Interviewer: The target is a bacterial protein annotated as S23 ribosomal protein.

Target sequence: MKTHKDLIVWQKSIDFVVHIYQVTKSFPKEEMYTLVSQMRRASSSIPANIAEGSGRKSTKEFIQFLHISLGSASELETFIIISNKLEYISDTETENLLTLNSEIIKMLTTLIKSLQNL

Starting binder: MSEEERERRERREIIRDLLMVLDSIAERNPSVRPIARQMQEEAETNPENDEKILDKLLSFFEKNR

Folding the sequences together gives this model.
Amino acid sequence: MKTHKDLIVWQKSIDFVVHIYQVTKSFPKEEMYTLVSQMRRASSSIPANIAEGSGRKSTKEFIQFLHISLGSASELETFIIISNKLEYISDTETENLLTLNSEIIKMLTTLIKSLQNL
Amino acid sequence: MSEEERERRERREIIRDLLMVLDSIAERNPSVRPIARQMQEEAETNPENDEKILDKLLSFFEKNR
Repeated sequence: MKTHKDLIVWQKSIDFVVHIYQVTKSFPKEEMYTLVSQMRRASSSIPANIAEGSGRKSTKEFIQFLHISLGSASELETFIIISNKLEYISDTETENLLTLNSEIIKMLTTLIKSLQNL
Repeated sequence: MSEEERERRERREIIRDLLMVLDSIAERNPSVRPIARQMQEEAETNPENDEKILDKLLSFFEKNR
């Protein structure tokens, strides 16, 4: 429990969830059960699975959950691009979100690669 | 922020997460404790050497499968 809260990747992903919720508030109401719901689910899955994996007793299990987080971050990247192409978010906001998401993906990928060699 | 500054920050952040995970493993595995202590000490004493520290951490993880 205490260990996942000390992970920077978890802290960044929590802040990112809040950012996604804030950005999606301005999306059209018809998207609330479609695109918005999917974006918020994908974003919250990232820190949730980091936390779940860190609570497991084995490194192998931790890796499994980190892969789930990584998959959700990749899915969220797609939704951010779709949101920009639908003109729900500006090019500037899109670049910011993609940069933050990419940082999380890089951290997850490095952790997975490192732990796989243990 | 410049690309170089962003990359350096990202390295520091992943180093901290790797060190934390390594410490957790060392609690369960005494053979890991000496290197966990060494890497923690290097990161605290030489914060400017992030690239070198990250290389050492990755090399340790590769060797100790």

Designer: All structures and outcomes here are computed, not measured, with each effect judged by comparing predicted interfaces.

Interviewer: The first variant swaps E to L at position 10, in the binder's first helix. The glutamate forms a salt bridge with target K106 and lies against target E103. What happens?

Designer: The modelled interface improves, and this becomes the parent sequence. Leucine rests against target E103, K106 and M107. Removing the repulsion from E103 and adding nonpolar contact probably outweighs the lost salt bridge.

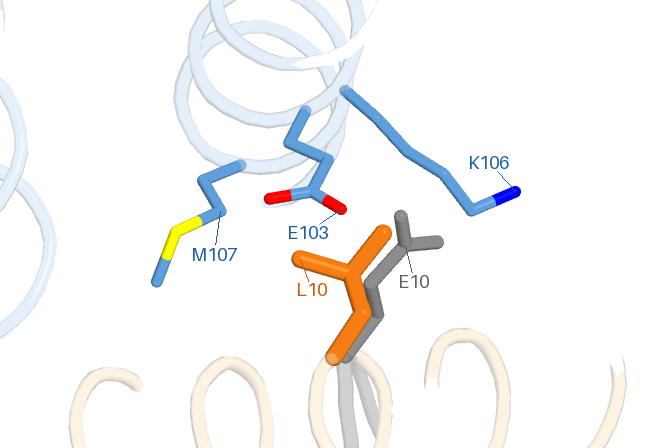
E to L at position 10 with target E103, K106 and M107, showing the old side chain in gray, the new in orange and the target in blue. Dashes in these pictures mark polar contacts in a single prediction; a bond that most other predictions lack is treated as absent in the text.

Interviewer: Next come I to L at position 14, R to P at position 16 and E to V at position 62. The isoleucine touches target K106, M107 and T110, the arginine meets target I8, and the glutamate grazes target N117.

Designer: This variant is far less likely to bind, by the model, which cannot place it reliably. Proline may disrupt the first helix, but the swaps cannot be judged separately.

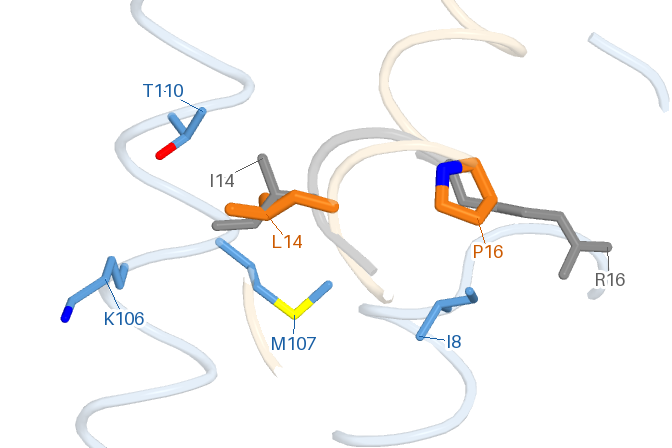
I to L at position 14 and R to P at position 16, with target I8, K106, M107 and T110.

Interviewer: What about E to S at position 13, L to A at position 58 and N to G at position 64? The glutamate contacts target I8 and pairs with target K12. The others, near the binder's end, brush target T110 and S114, and N117, respectively.

Designer: Together they are expected to hurt. Serine keeps the I8 contact without the salt bridge, alanine has no stable partner, and glycine still skims N117. The lost charge pair is one plausible cause.

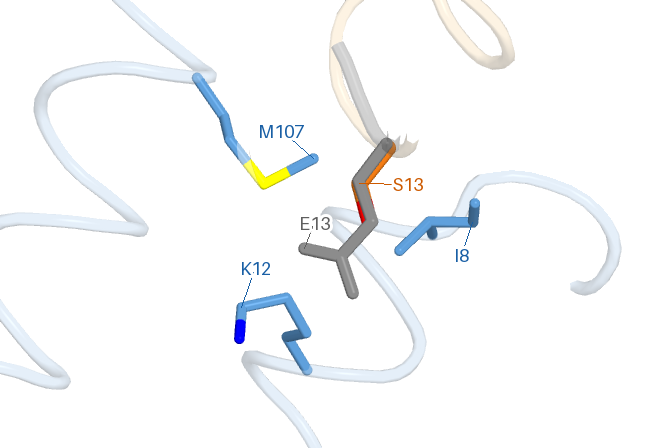
E to S at position 13, with target I8, K12 and M107.

Interviewer: And I to E at position 25, where the first helix touches target L118?

Designer: That is predicted to be neutral, so the parent sequence stays. Glutamate still reaches L118 and hydrogen bonds to target T59, perhaps offsetting its weaker hydrophobic character.

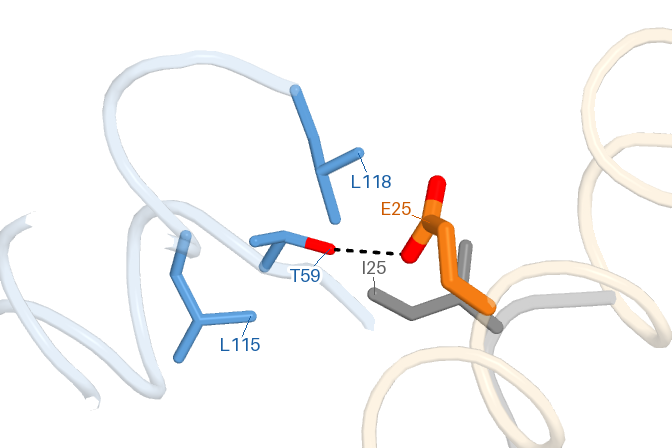
I to E at position 25, with target T59, L115 and L118.

Interviewer: How does I to V at position 25 fare at that same L118 contact?

Designer: The modelled interface is essentially unchanged. Valine also touches L118, suggesting that this spot does not need isoleucine's full length.

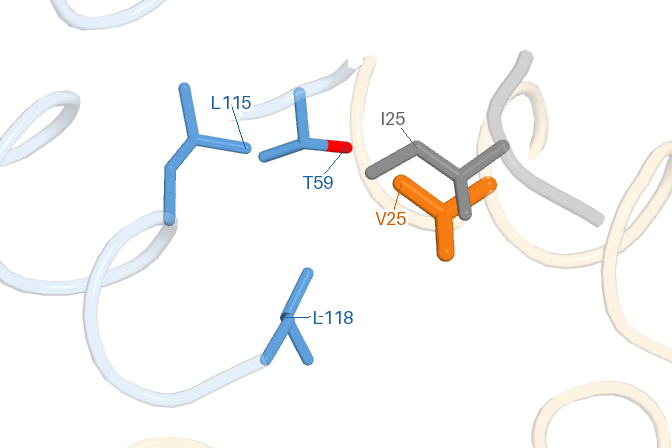
I to V at position 25, with target T59, L115 and L118.

Interviewer: Now take E to Q at position 13, R to S at position 16 and E to L at position 62. The originals meet target I8 and K12, I8 alone, and, faintly, N117.

Designer: The set is predicted to be neutral. Glutamine hydrogen bonds to K12, possibly standing in for the salt bridge. Serine nearly lets go of I8, while leucine settles against N117.

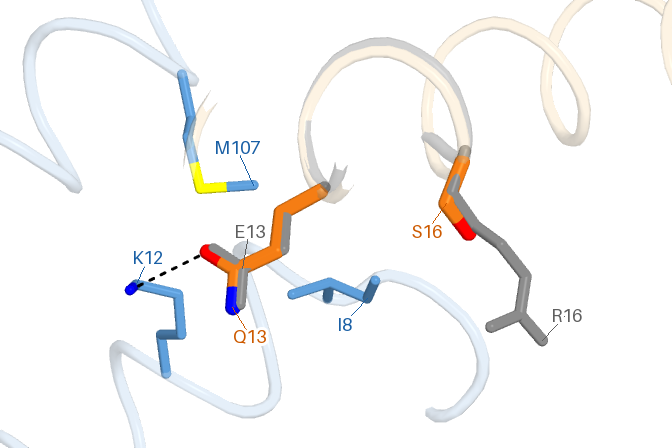
E to Q at position 13 and R to S at position 16, with target I8, K12 and M107.

Interviewer: Another variant combines D to W at position 23, S to D at position 24 and F to T at position 61. The aspartate pairs with target K2, the serine has no regular partner, and the phenylalanine, in the third helix, covers target S114 and L118.

Designer: This is predicted to stabilize the complex, and all three enter the parent sequence. Tryptophan makes no lasting target contact, the new aspartate touches target M1, and threonine hydrogen bonds to target N117. Binder L18 and L22 now reach S114 and L118. Removing the phenyl ring may let the first helix settle closer, though no swap can be credited alone.

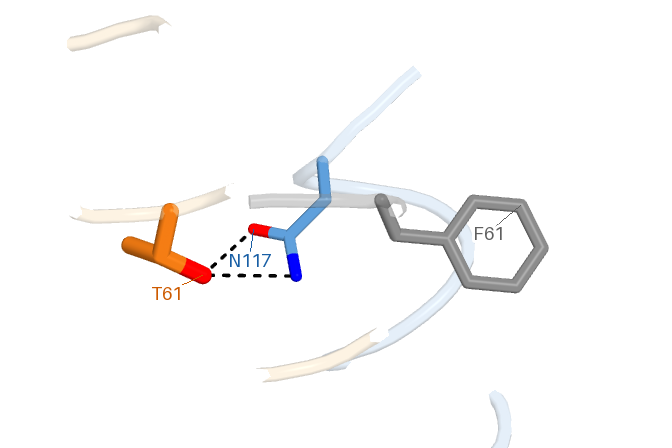
F to T at position 61 with target N117, the old binder overlaid on the new pose.

Interviewer: What of I to F at position 25? The isoleucine now only skims target T59, L115 and L118.

Designer: The modelled interface deteriorates. Phenylalanine leans on T59. Since valine and glutamate are tolerated in the earlier parent sequence, the ring may be too bulky here.

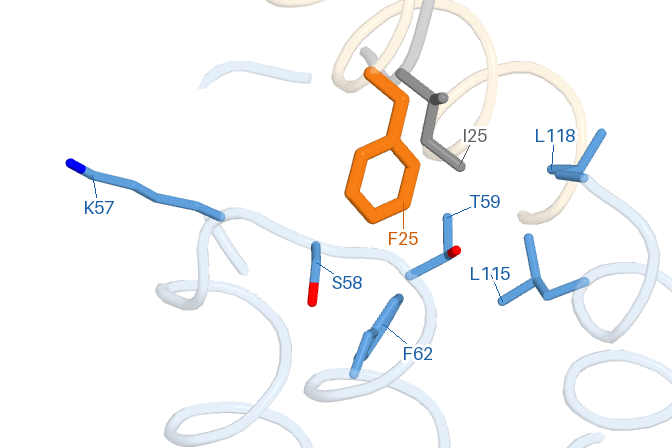
I to F at position 25, with target T59, F62, L115 and L118 among its neighbors.

Interviewer: Consider L to R at position 10, D to Y at position 17 and V to W at position 21. The leucine touches target E103, K106 and M107. The aspartate lies against target L7 and I8 and hydrogen bonds to the backbone of I8 and V9. The valine meets target F62 and L115.

Designer: They are predicted to be strongly deleterious, and no trustworthy binding arrangement emerges. Large rings could crowd the interface, and arginine could repel K106, but the blame cannot be assigned.

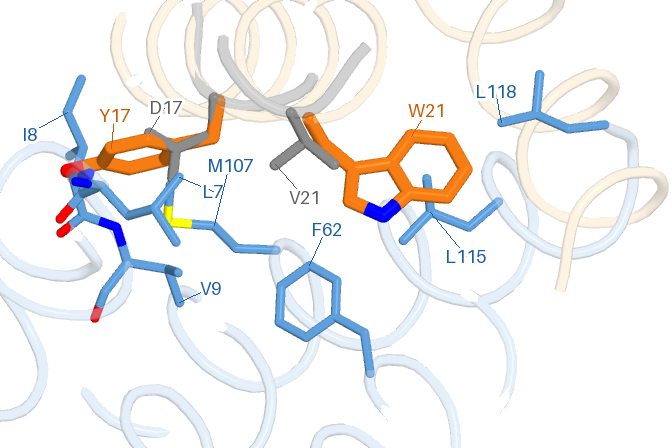
D to Y at position 17 and V to W at position 21, overlaid on the parent pose, with target L7, I8, V9, F62 and L115.

Interviewer: And V to I at position 21 alone, beside target F62 and L115?

Designer: It is expected neither to help nor to hurt, and is not kept. Isoleucine adds contact with target L7 and L111, so the hydrophobic patch seems to accept an extra methyl group without rewarding it.

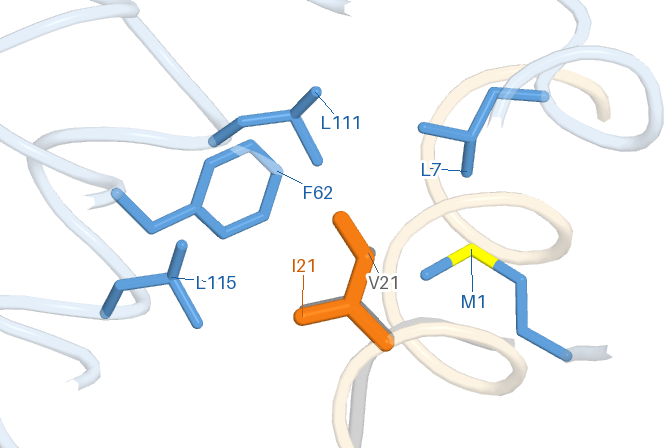
V to I at position 21, with target L7, F62, L111 and L115.

Interviewer: What does L to R at position 22 do, where leucine rests on target L118?

Designer: It is predicted to destabilize the complex severely. Arginine still touches L118 and hydrogen bonds to target S114, so the contacts alone don't explain the drop. A charge may be costly in this nonpolar setting.

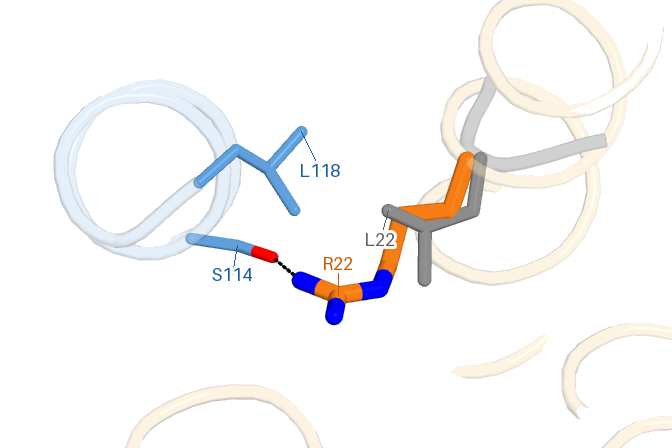
L to R at position 22, with target S114 and L118.

Interviewer: Then there is D to Q at position 17, the aspartate bonded to the backbone of target I8 and V9.

Designer: That variant is less likely to bind, by the model. Glutamine keeps those bonds and adds contact with target V9 and M107, while binder V21 loses target F62. A short, charged carboxylate probably suits backbone NH groups better than a longer, neutral amide.

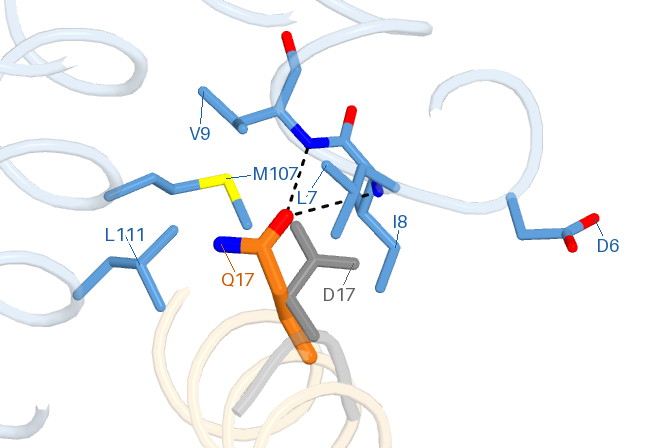
D to Q at position 17, with target L7, I8, V9 and M107.

Interviewer: And D to S at position 17, facing the same backbone?

Designer: The modelled interface deteriorates sharply, leaving no dependable pose. Serine is probably too short to replace those hydrogen bonds. Together with the glutamine result, this suggests that both reach and charge matter.

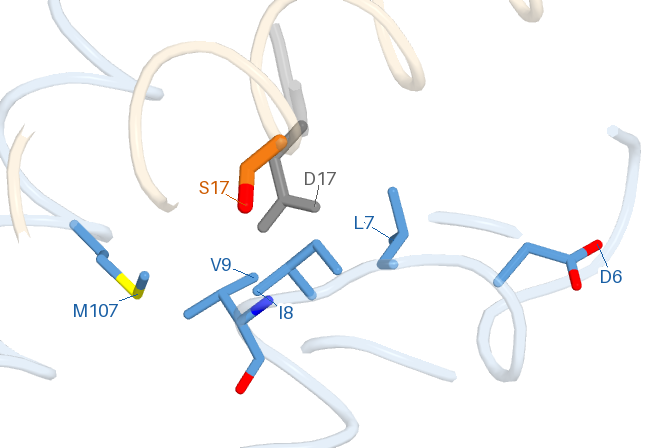
D to S at position 17, with target L7, I8 and V9.

Interviewer: How about R to N at position 16, next to target I8?

Designer: The prediction is neutral. Asparagine hardly reaches I8, so arginine's contact there seems dispensable.

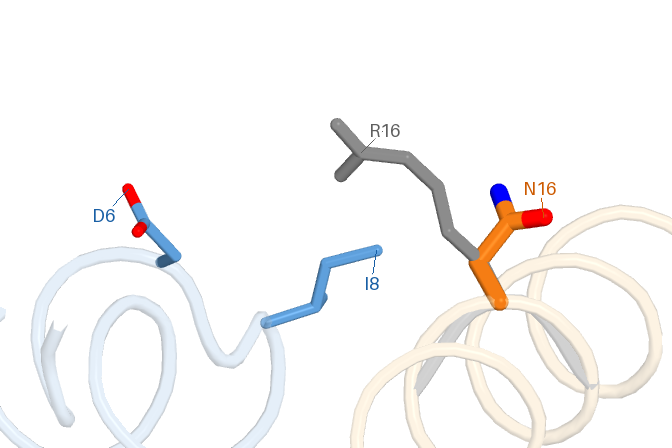
R to N at position 16, with target D6 and I8.

Interviewer: What comes of E to I at position 13? The glutamate touches target I8 and forms the salt bridge with target K12.

Designer: It is predicted to be deleterious. Isoleucine keeps I8 but offers K12 nothing. That fits the variants carrying serine and glutamine, suggesting that K12 needs a polar partner long enough to reach it.

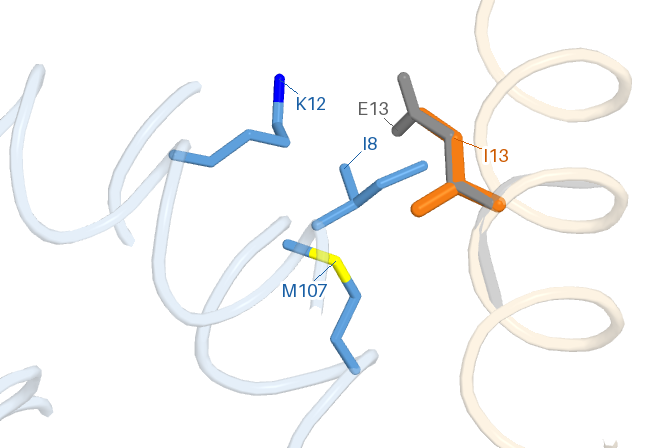
E to I at position 13, with target I8, K12 and M107.

Interviewer: And T to R at position 45, in the second helix, with no consistent target contact?

Designer: The swap is predicted to be beneficial and joins the parent sequence. Arginine does not engage the target either. Binder I14, L18 and V21 gain contact with target K106, T110 and L111, respectively, while L18 loses target S114. Any effect is presumably indirect, and the contacts leave its cause unclear.

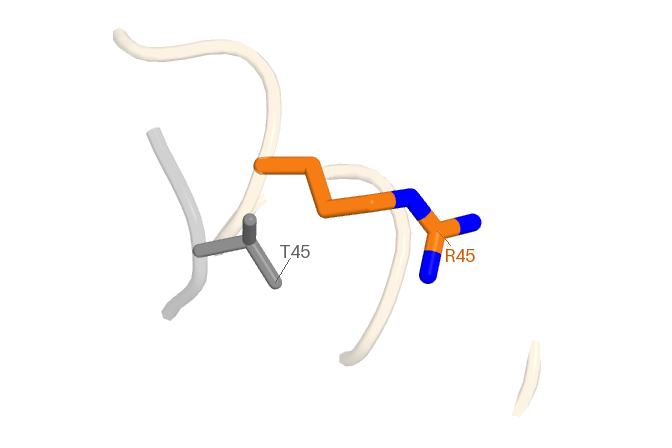
T to R at position 45, with no target residue near enough to draw.

Interviewer: Which design comes out best overall?

Designer: That last one, carrying L10, W23, D24, R45 and T61. Its interface is confidently modelled, and it is far more likely to bind than the start, by the model.

Final binder: MSEEERERRLRREIIRDLLMVLWDIAERNPSVRPIARQMQEEAERNPENDEKILDKLLSFTEKNR

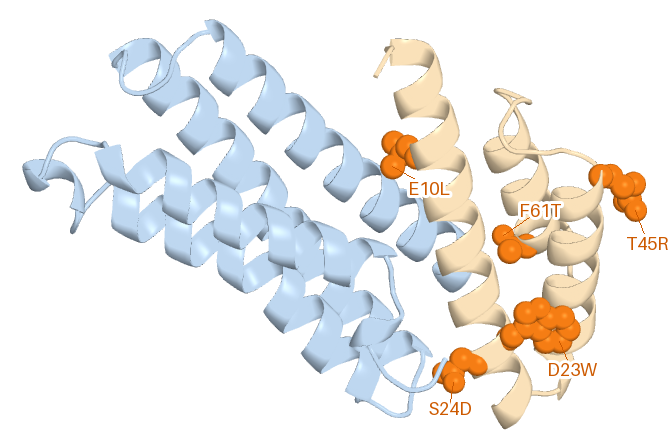
The final complex, with the target pale blue, the binder pale orange and the changed side chains as orange spheres.

Interviewer: What does this target want from a binder?

Designer: The predictions favor an interface carried mainly by the first helix. They favor aspartate at position 17 for the backbone of target I8 and V9, and glutamate, or possibly glutamine, at 13 for target K12. Binder R6 and R9 pair with target E103.

Aliphatic side chains line the rest: L10 and I14 against target K106 and M107, L18 against T110 and L111, valine or isoleucine at 21 against F62 and L115, and L22 against L118. From the third helix, binder L58 and T61 meet target S114 in the final model. Positions 16 and 25 allow some variety.

The predictions disfavor replacing D17, losing the polar partner for target K12, arginine at 22 and phenylalanine at 25. Proline at 16 and large rings at 17 or 21 are also suspect, though they appear only in combinations.